# Shaping a minibinder against ribosomal RNA small subunit methyltransferase E

The target was ribosomal RNA small subunit methyltransferase E from Chrysiogenaceae.

Target sequence: MAFLIDQALIGQDSCRIEGEDFHHLRRVLRKNIGDPVDILSTGKVRYRGRITAMADDSAAISLSDPIAHETESSLQLTIACAAIKGDAFFDNVRMFCELGAHRIVVFVSENCVVQYDEKRAQRKREKMQRIVNESCKQNLRTCPPAIDPLTTFEQLLSDDQWLPRQKILCYEGAREPIASLSIDTGQPLLLMIGPEGGISQREAQKARMCGIQMVSLGPRILKASTAQVAALSIVQHRFGDIP

Starting binder sequence: MDELLKKFLGVTEEEVKNMSKEELEALQKRLLDIVEEKGLENVDLKEVVKVMFFIFQYIQGDVTFTDEDINNFVDNMSEKQLKRIIKNHMKLYQ

Backbone model:
Amino acid sequence: MAFLIDQALIGQDSCRIEGEDFHHLRRVLRKNIGDPVDILSTGKVRYRGRITAMADDSAAISLSDPIAHETESSLQLTIACAAIKGDAFFDNVRMFCELGAHRIVVFVSENCVVQYDEKRAQRKREKMQRIVNESCKQNLRTCPPAIDPLTTFEQLLSDDQWLPRQKILCYEGAREPIASLSIDTGQPLLLMIGPEGGISQREAQKARMCGIQMVSLGPRILKASTAQVAALSIVQHRFGDIP
Amino acid sequence: MDELLKKFLGVTEEEVKNMSKEELEALQKRLLDIVEEKGLENVDLKEVVKVMFFIFQYIQGDVTFTDEDINNFVDNMSEKQLKRIIKNHMKLYQ
């Protein structure tokens, strides 16, 4: 595991671990002066670190052996997941981080049972951000996924951040398999997975009207959580950095 | 919608409802040919997309949107996205 530090805060051969990272270091990992700790920079460098001092709220780290470190996918991928009840989604947020997603967004659609509440949406977004930040310590990414504000399926369909053909909806009723996808890997990509109850017929028709790619994930009905991880893995294999 | 259909294509909603799939596809191609000839900068993009979507749902055989539904959805789109949608539909008739 490693701690991510802004490259601008790395001194000549030193840095400090502060805040929640310090509490993790001290209280979870129970590290002491003299112990090794790996450091990643936002400048994509990995260092061997050693704890040289402990204050009440921070640790001083000496750095050595800098090595270039590249773990970010070049595929500009946003995964968009329909809002669902329960905590299972947060396990998937960690998996999205591990699988190289650049951005994560939750959307509401007609068949979602989750009621929109701005405060609840913000708390979930903050929890997602903490999950991806913590995941980066384990998966060694140098840029945690951005977590976008809650949105709607209609807003994603009309959003001009993505070309229409760069929007993919995994849809049980689709005629084309995910293997048929054709995308421009140099352009942002939006991967959308609907709720357990599926995208409504009205919503599917809007998607067809917009000219997005609608694809099937095979002959079995998948839980939304399964579909999310499967679709992301397939896309990263075909167009991204999973060989 | 009758006003827009008449403006671009000289037809009514009732006529569209009674067209075969082949006639509907020909009608949509005619709309897109007119738009291509005039140029995207010389047409009202929202009006074009509204007519295009109205016809498209009959081509698909899944008529789920009222004129108001189409208006609301299209009115929220940026000029950039409207152009992209029109170009994508043009490719269907190449």

All structures and binding effects described here were predicted by computation, and none was measured.

## The phenylalanines around target Met209 and Cys210

In the Phe56Ala design, the binder's predicted hold on the target was far weaker than that of its parent, the starting sequence. Phe56, in the binder's fourth helix, had rested against target Arg208 and Met209. An aromatic ring can cover both a methionine and the hydrocarbon stem of an arginine, whereas alanine offers only a methyl group. Losing that coverage may explain why the design could not be placed reliably on the target.

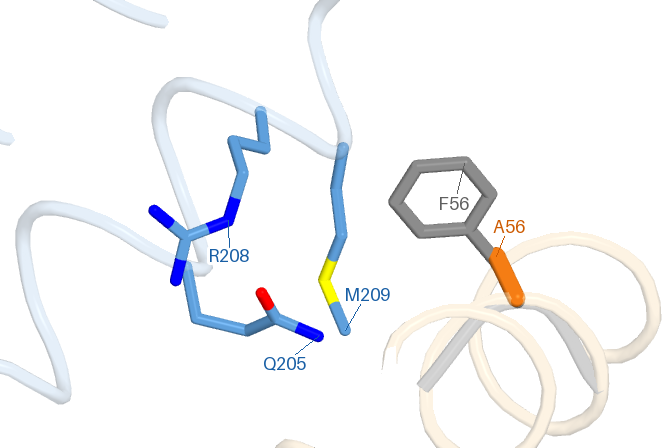
Phe56Ala overlaid on the parent's pose, with the old side chain in gray, the new one in orange, and target Gln205, Arg208 and Met209 in blue. Only one of the repeated predictions is pictured each time, with dashes for its possible hydrogen bonds; the text follows the consensus of the predictions, so the two can differ.

When Phe53Tyr was assessed, the binder was predicted to underperform the parent by a wide margin. Phe53 lay about one helical turn from binder Phe56 and also leaned on target Met209. Tyrosine only added a hydroxyl to the ring, yet no dependable binding arrangement emerged. The hydroxyl may have been crowded, or buried without a hydrogen-bond partner.

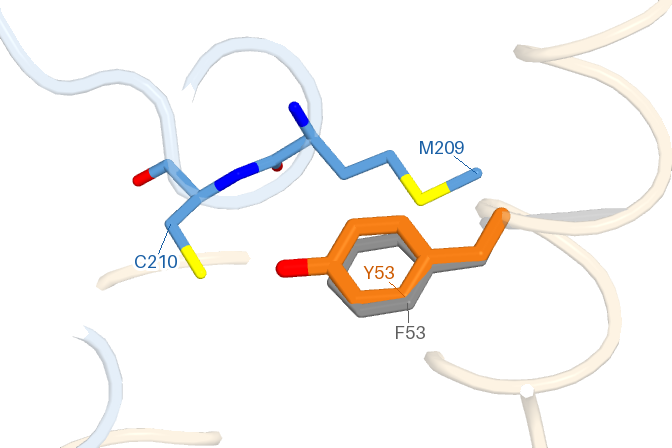
Phe53Tyr overlaid on the parent's pose, beside target Met209 and Cys210.

The Phe53Leu design's computed affinity sank far below the parent's, and its placement was uncertain. Leucine is hydrophobic, but it is branched and smaller than phenylalanine. Together with the tyrosine result, this suggested that the contact with target Met209 depended on shape as well as nonpolar character.

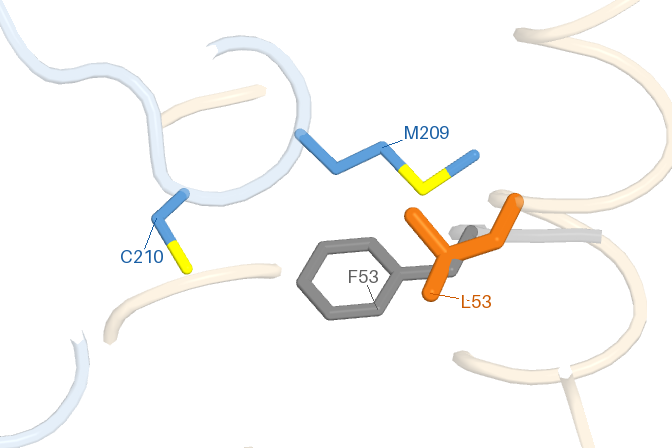
Phe53Leu with target Met209 and Cys210.

For Phe73Trp, the predicted binding outlook was negative. Phe73, in the binder's fifth helix, had touched target Glu154, Lys206 and Cys210. Tryptophan kept the last two but exchanged Glu154 for target Met209. The larger ring apparently sat differently in a space better suited to phenylalanine.

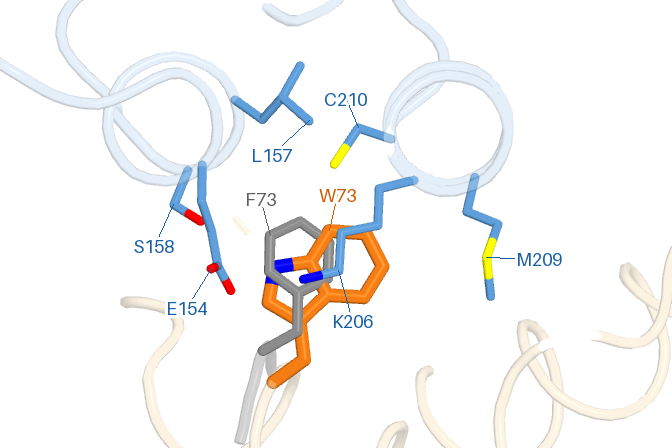
Phe73Trp among target Glu154, Leu157, Lys206, Met209 and Cys210.

## From target Asp160 to the helix bearing Lys206

The binder next received Ser78Asp + His89Leu, and the modelled outcome was a steep decline in binding, with no well-defined complex. In the parent, the loop residue Ser78 had hydrogen-bonded to target Asp160, and His89, in the sixth helix, to the backbone of target Met209. Aspartate would bring like charges together, and a leucine side chain cannot form hydrogen bonds. Either mutation could have been responsible.

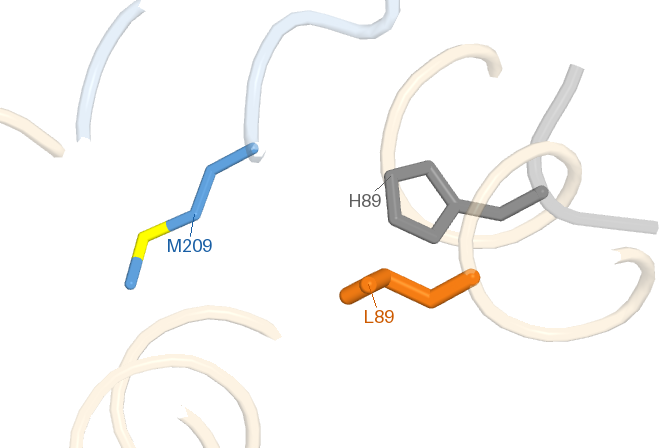
His89Leu beside target Met209.

Phe73Glu + Gln81Tyr seemed to leave the predicted affinity lower than the parent's. Binder Glu73 formed a salt bridge with target Lys206 but gave up the ring's contacts with target Glu154 and Cys210, and binder Ile85 also parted from Cys210. In the binder's sixth helix, Gln81 had only grazed the target, while Tyr81 lay against target Ser158, Asp160, Pro164 and Lys167, hydrogen-bonding to that lysine and to the backbone of target Leu157. These additions may have been too little to repay the nonpolar packing lost around Cys210, although the two mutations were not tested separately.

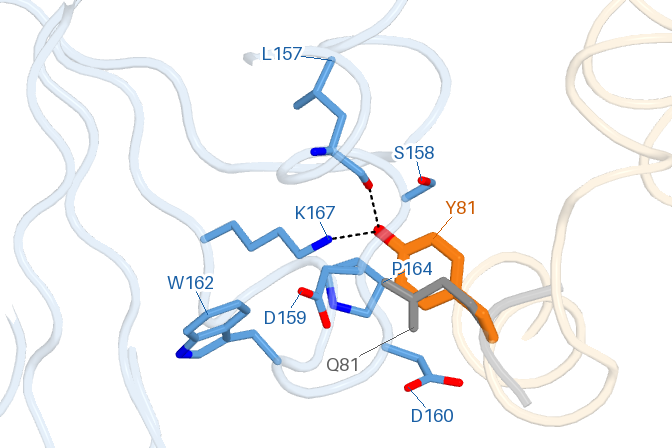
Gln81Tyr among target Leu157, Ser158, Asp160, Pro164 and Lys167.

With Phe65Tyr + Ile85Asn, the binder's computed grip was much weaker, and its position on the target was unresolved. Phe65 had reached from a binder loop to target Arg202, Gln205 and Lys206, while Ile85, in the sixth helix, had covered target Cys210. Both mutations put polar groups where nonpolar side chains had packed, and stripping water from such groups is costly unless they find new partners. The share of each was unknown, and the starting sequence remained the parent.

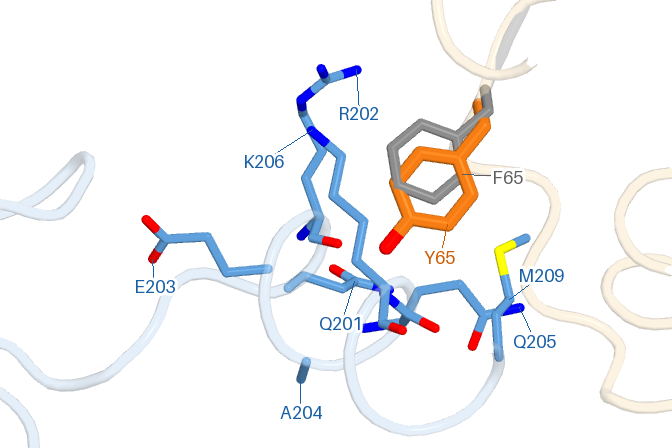
Phe65Tyr overlaid on the parent's pose, near target Arg202, Gln205, Lys206 and Met209.

## The binder loop facing target Gln201 and Arg202

On assessment, Gly61Asp was predicted to outperform the parent. Neither glycine nor aspartate at this loop position made a lasting contact with the target, but the neighboring residues changed theirs. Binder Val63 gained packing against target Gln201 and Arg202, while backbone hydrogen bonds from binder Asp62 to target Gln205 and from binder Thr64 to target Arg202 disappeared. Replacing a flexible glycine may have favored a different loop shape. Gly61Asp was carried forward, and this design became the parent.

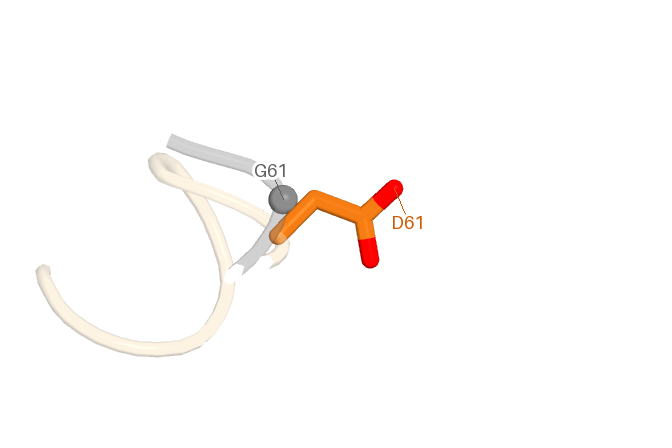
Gly61Asp, with no target residue near enough to be drawn.

The expected affinity of Gln57Gly + Val63Asp fell far below that of the new parent. Gln57, in the binder's fourth helix, had brushed target Gln205 and Met209, and Val63 had rested on target Gln201 and Arg202. Neither replacement kept a steady contact, and the binder shifted. Its Phe65 left target Arg202 and Lys206, its Phe73 traded target Leu157 for Met209, and its Gln81 met target Ser158. Glycine could have loosened the helix, while aspartate removed a nonpolar contact and put a third consecutive negative charge in the loop.

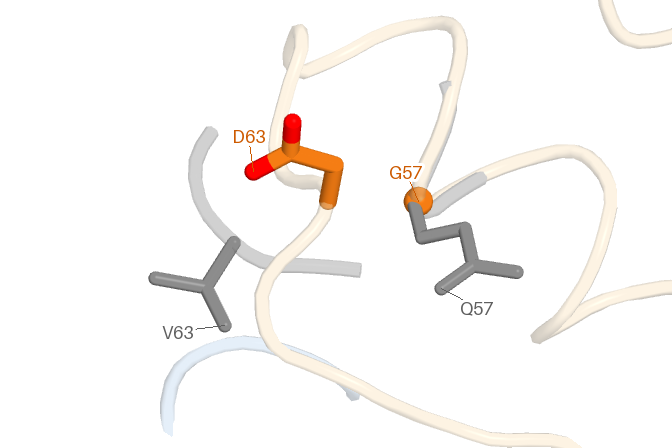
Gln57Gly + Val63Asp, with the parent overlaid on the new pose and no target residue close enough to show.

The computed binding outlook for Val63Leu was strongly negative. Leucine still touched target Gln201 and Arg202, so the local contacts did not explain the loss. Farther away, binder Met77 left target Ser158, binder Gln81 moved from target Asp159 and Asp160 to Leu157 and Ser158, and binder Met52 reached target Met209. The longer side chain may have altered how the whole binder was seated.

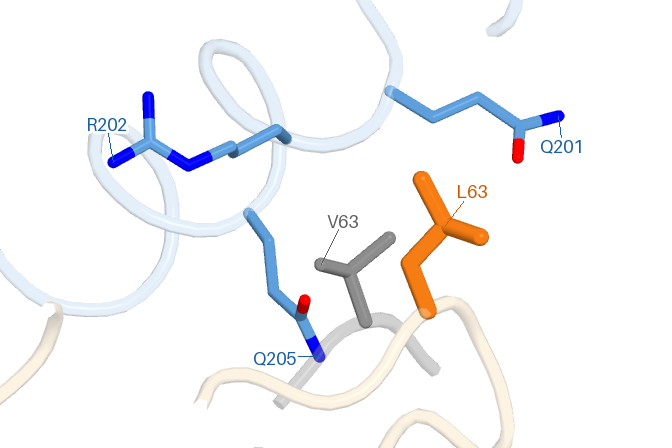
Val63Leu with target Gln201, Arg202 and Gln205.

## The target surface from Glu154 to Asp160

Ser78Ala was then introduced, and the result was a decline in predicted binding. Without the serine hydroxyl, the hydrogen bond to target Asp160 vanished and only a glancing contact remained. Binder Val63 also lost its packing on target Gln201 and Arg202, while binder Asp62 regained contact with target Gln205. The result suggested that the hydrogen bond was useful, though these distant changes may have contributed.

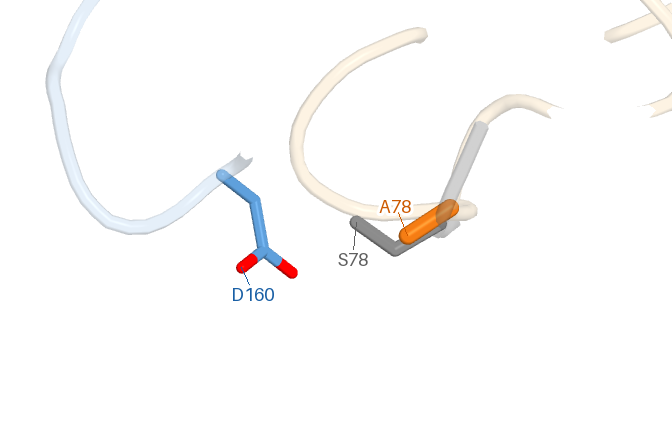
Ser78Ala beside target Asp160.

It appeared that Lys7Glu + Asn76Met left the modelled affinity higher. Asn76, in the binder's fifth helix, had scarcely reached target Ser158, whereas methionine lay against target Glu154 and Gln155. Its long, flexible side chain is suited to covering the hydrocarbon portions of such polar residues. Position 7, in the binder's first helix, made no persistent target contact before or after. Met76 therefore offered the more visible explanation, but an effect of Glu7 on charge or folding could not be excluded. Both mutations joined Gly61Asp in the parent.

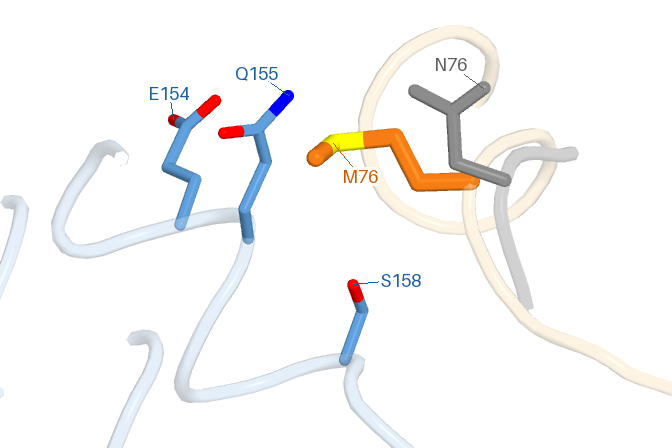
Asn76Met with target Glu154, Gln155 and Ser158.

In the Phe73Tyr + Lys80Arg design, the predicted hold was far weaker than the updated parent's, and no convincing bound arrangement was found. Binder Phe73 had been nestled among target Glu154, Leu157, Lys206 and Cys210, and Lys80, in the sixth helix, had lain against target Asp160. Both mutations looked conservative, but a hydroxyl might not have fitted the ring's enclosure, and arginine carries its charge on a bulkier group. Their effects could not be separated.

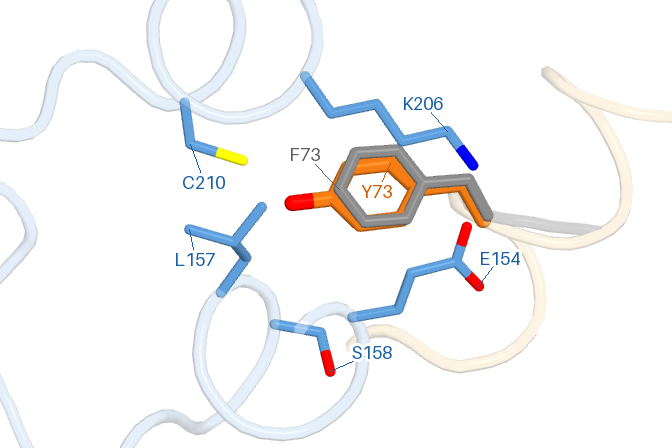
Phe73Tyr overlaid on the parent's pose, among target Glu154, Leu157, Lys206 and Cys210.

## The binder's fourth helix, opposite target Gln205 and Met209

Gln57Asn + Ile85Gln was assessed next and was computed to underperform the parent severely, with no trustworthy placement. Binder Gln57 had only skimmed target Gln205, though asparagine is less favorable in a helix. Replacing binder Ile85 put an amide where a branched hydrocarbon had met target Cys210. This echoed the design containing Ile85Asn, but both had a second mutation, so the case for isoleucine remained an inference.

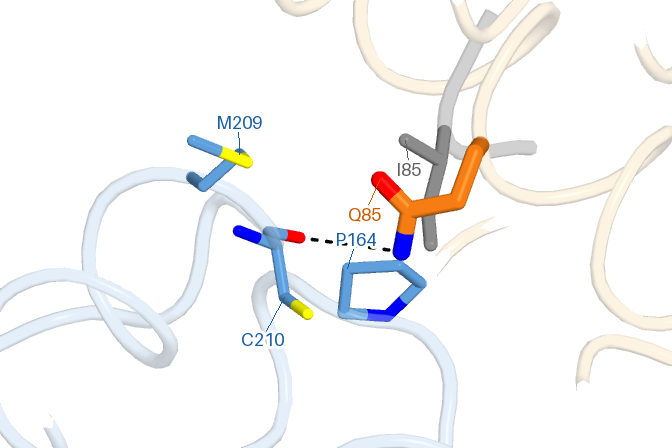
Ile85Gln near target Pro164, Met209 and Cys210.

The Gln57Phe design's predicted affinity dropped far beneath the parent's. The ring turned a light touch on target Gln205 into packing, binder Met52 reached target Met209, and binder Gln81 hydrogen-bonded to the backbone of target Leu157. However, binder Asp62 lost its salt bridge with target Arg208, and binder Phe65 lost target Gln205 and Met209. The new ring seemed to gain its place at the expense of more valuable interactions.

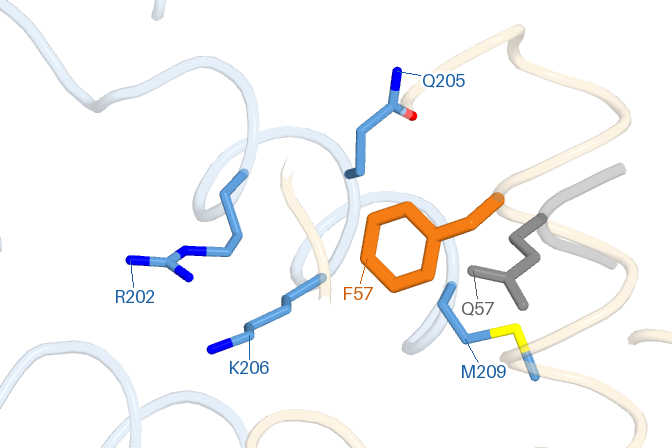
Gln57Phe with target Arg202, Gln205, Lys206 and Met209.

For Gln60Asn, the modelled binding outlook was about neutral. Binder Gln60 had pressed against target Gln205, and asparagine, one methylene shorter, hardly reached it. That contact at the end of the fourth helix apparently contributed little, and the parent was kept.

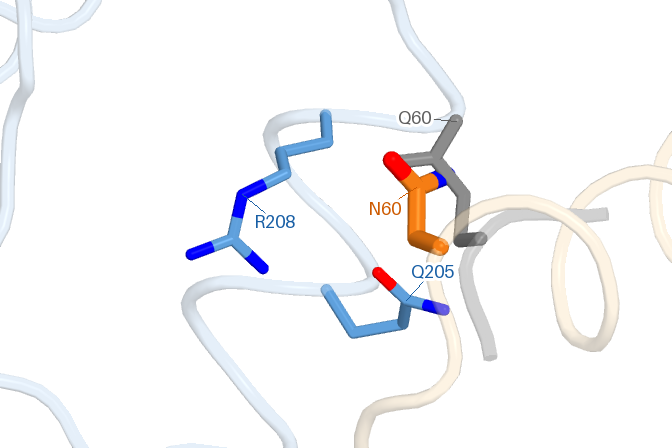
Gln60Asn beside target Gln205 and Arg208.

The binder was given Phe53Met + Met77Gly, and the predicted outcome was a large decline, with no settled position on the target. Methionine replaced the rigid ring against target Met209 with a flexible chain, while glycine removed the loop side chain that had touched target Ser158. The earlier results at binder position 53 made the lost ring a plausible cause, but a looser loop could also have mattered.

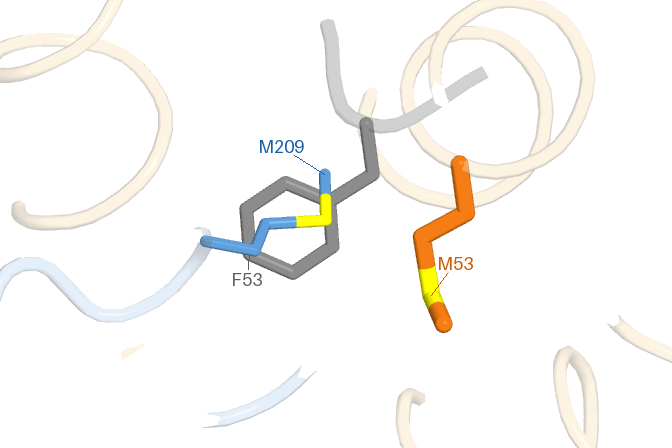
Phe53Met beside target Met209.

## The interface as a whole

The best design carried Lys7Glu + Gly61Asp + Asn76Met. It was predicted to bind far better than the starting sequence, and its interface was modelled with confidence.

Final binder sequence: MDELLKEFLGVTEEEVKNMSKEELEALQKRLLDIVEEKGLENVDLKEVVKVMFFIFQYIQDDVTFTDEDINNFVDMMSEKQLKRIIKNHMKLYQ

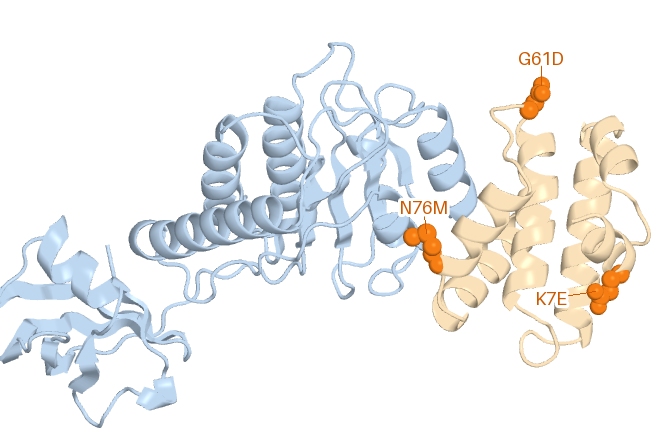
The final complex, with the target in pale blue, the binder in pale orange, and the side chains from Lys7Glu + Gly61Asp + Asn76Met as orange spheres.

The predictions favored a closely fitted nonpolar surface over the target helix running from Gln201 to Cys210. Binder Phe53 and Phe56 covered target Met209, and binder Phe73 spanned target Glu154, Leu157, Lys206 and Cys210. Single mutations supported phenylalanine at all three positions, and compact valine over leucine at binder position 63. Nonpolar side chains also appeared preferable at binder Phe65 and Ile85, although that evidence came only from paired mutations.

Around this core, the favored design kept salt bridges from binder Asp62 to target Arg208 and from binder Asp69 to target Arg202. Binder Ser78 offered a hydroxyl to target Asp160, while binder Gln81, Arg84 and His89 hydrogen-bonded to the target's backbone. Of these polar residues, only Ser78 was tested alone. The predictions also preferred aspartate to glycine at binder position 61, and Met76 in combination with Glu7, while position 60 tolerated a shorter amide.

The predictions argued against shrinking or enlarging the core rings, adding polar groups to packed nonpolar sites, and placing a bulky ring at binder position 57. New contacts did not reliably raise the computed affinity, so each had to be weighed against what it displaced elsewhere.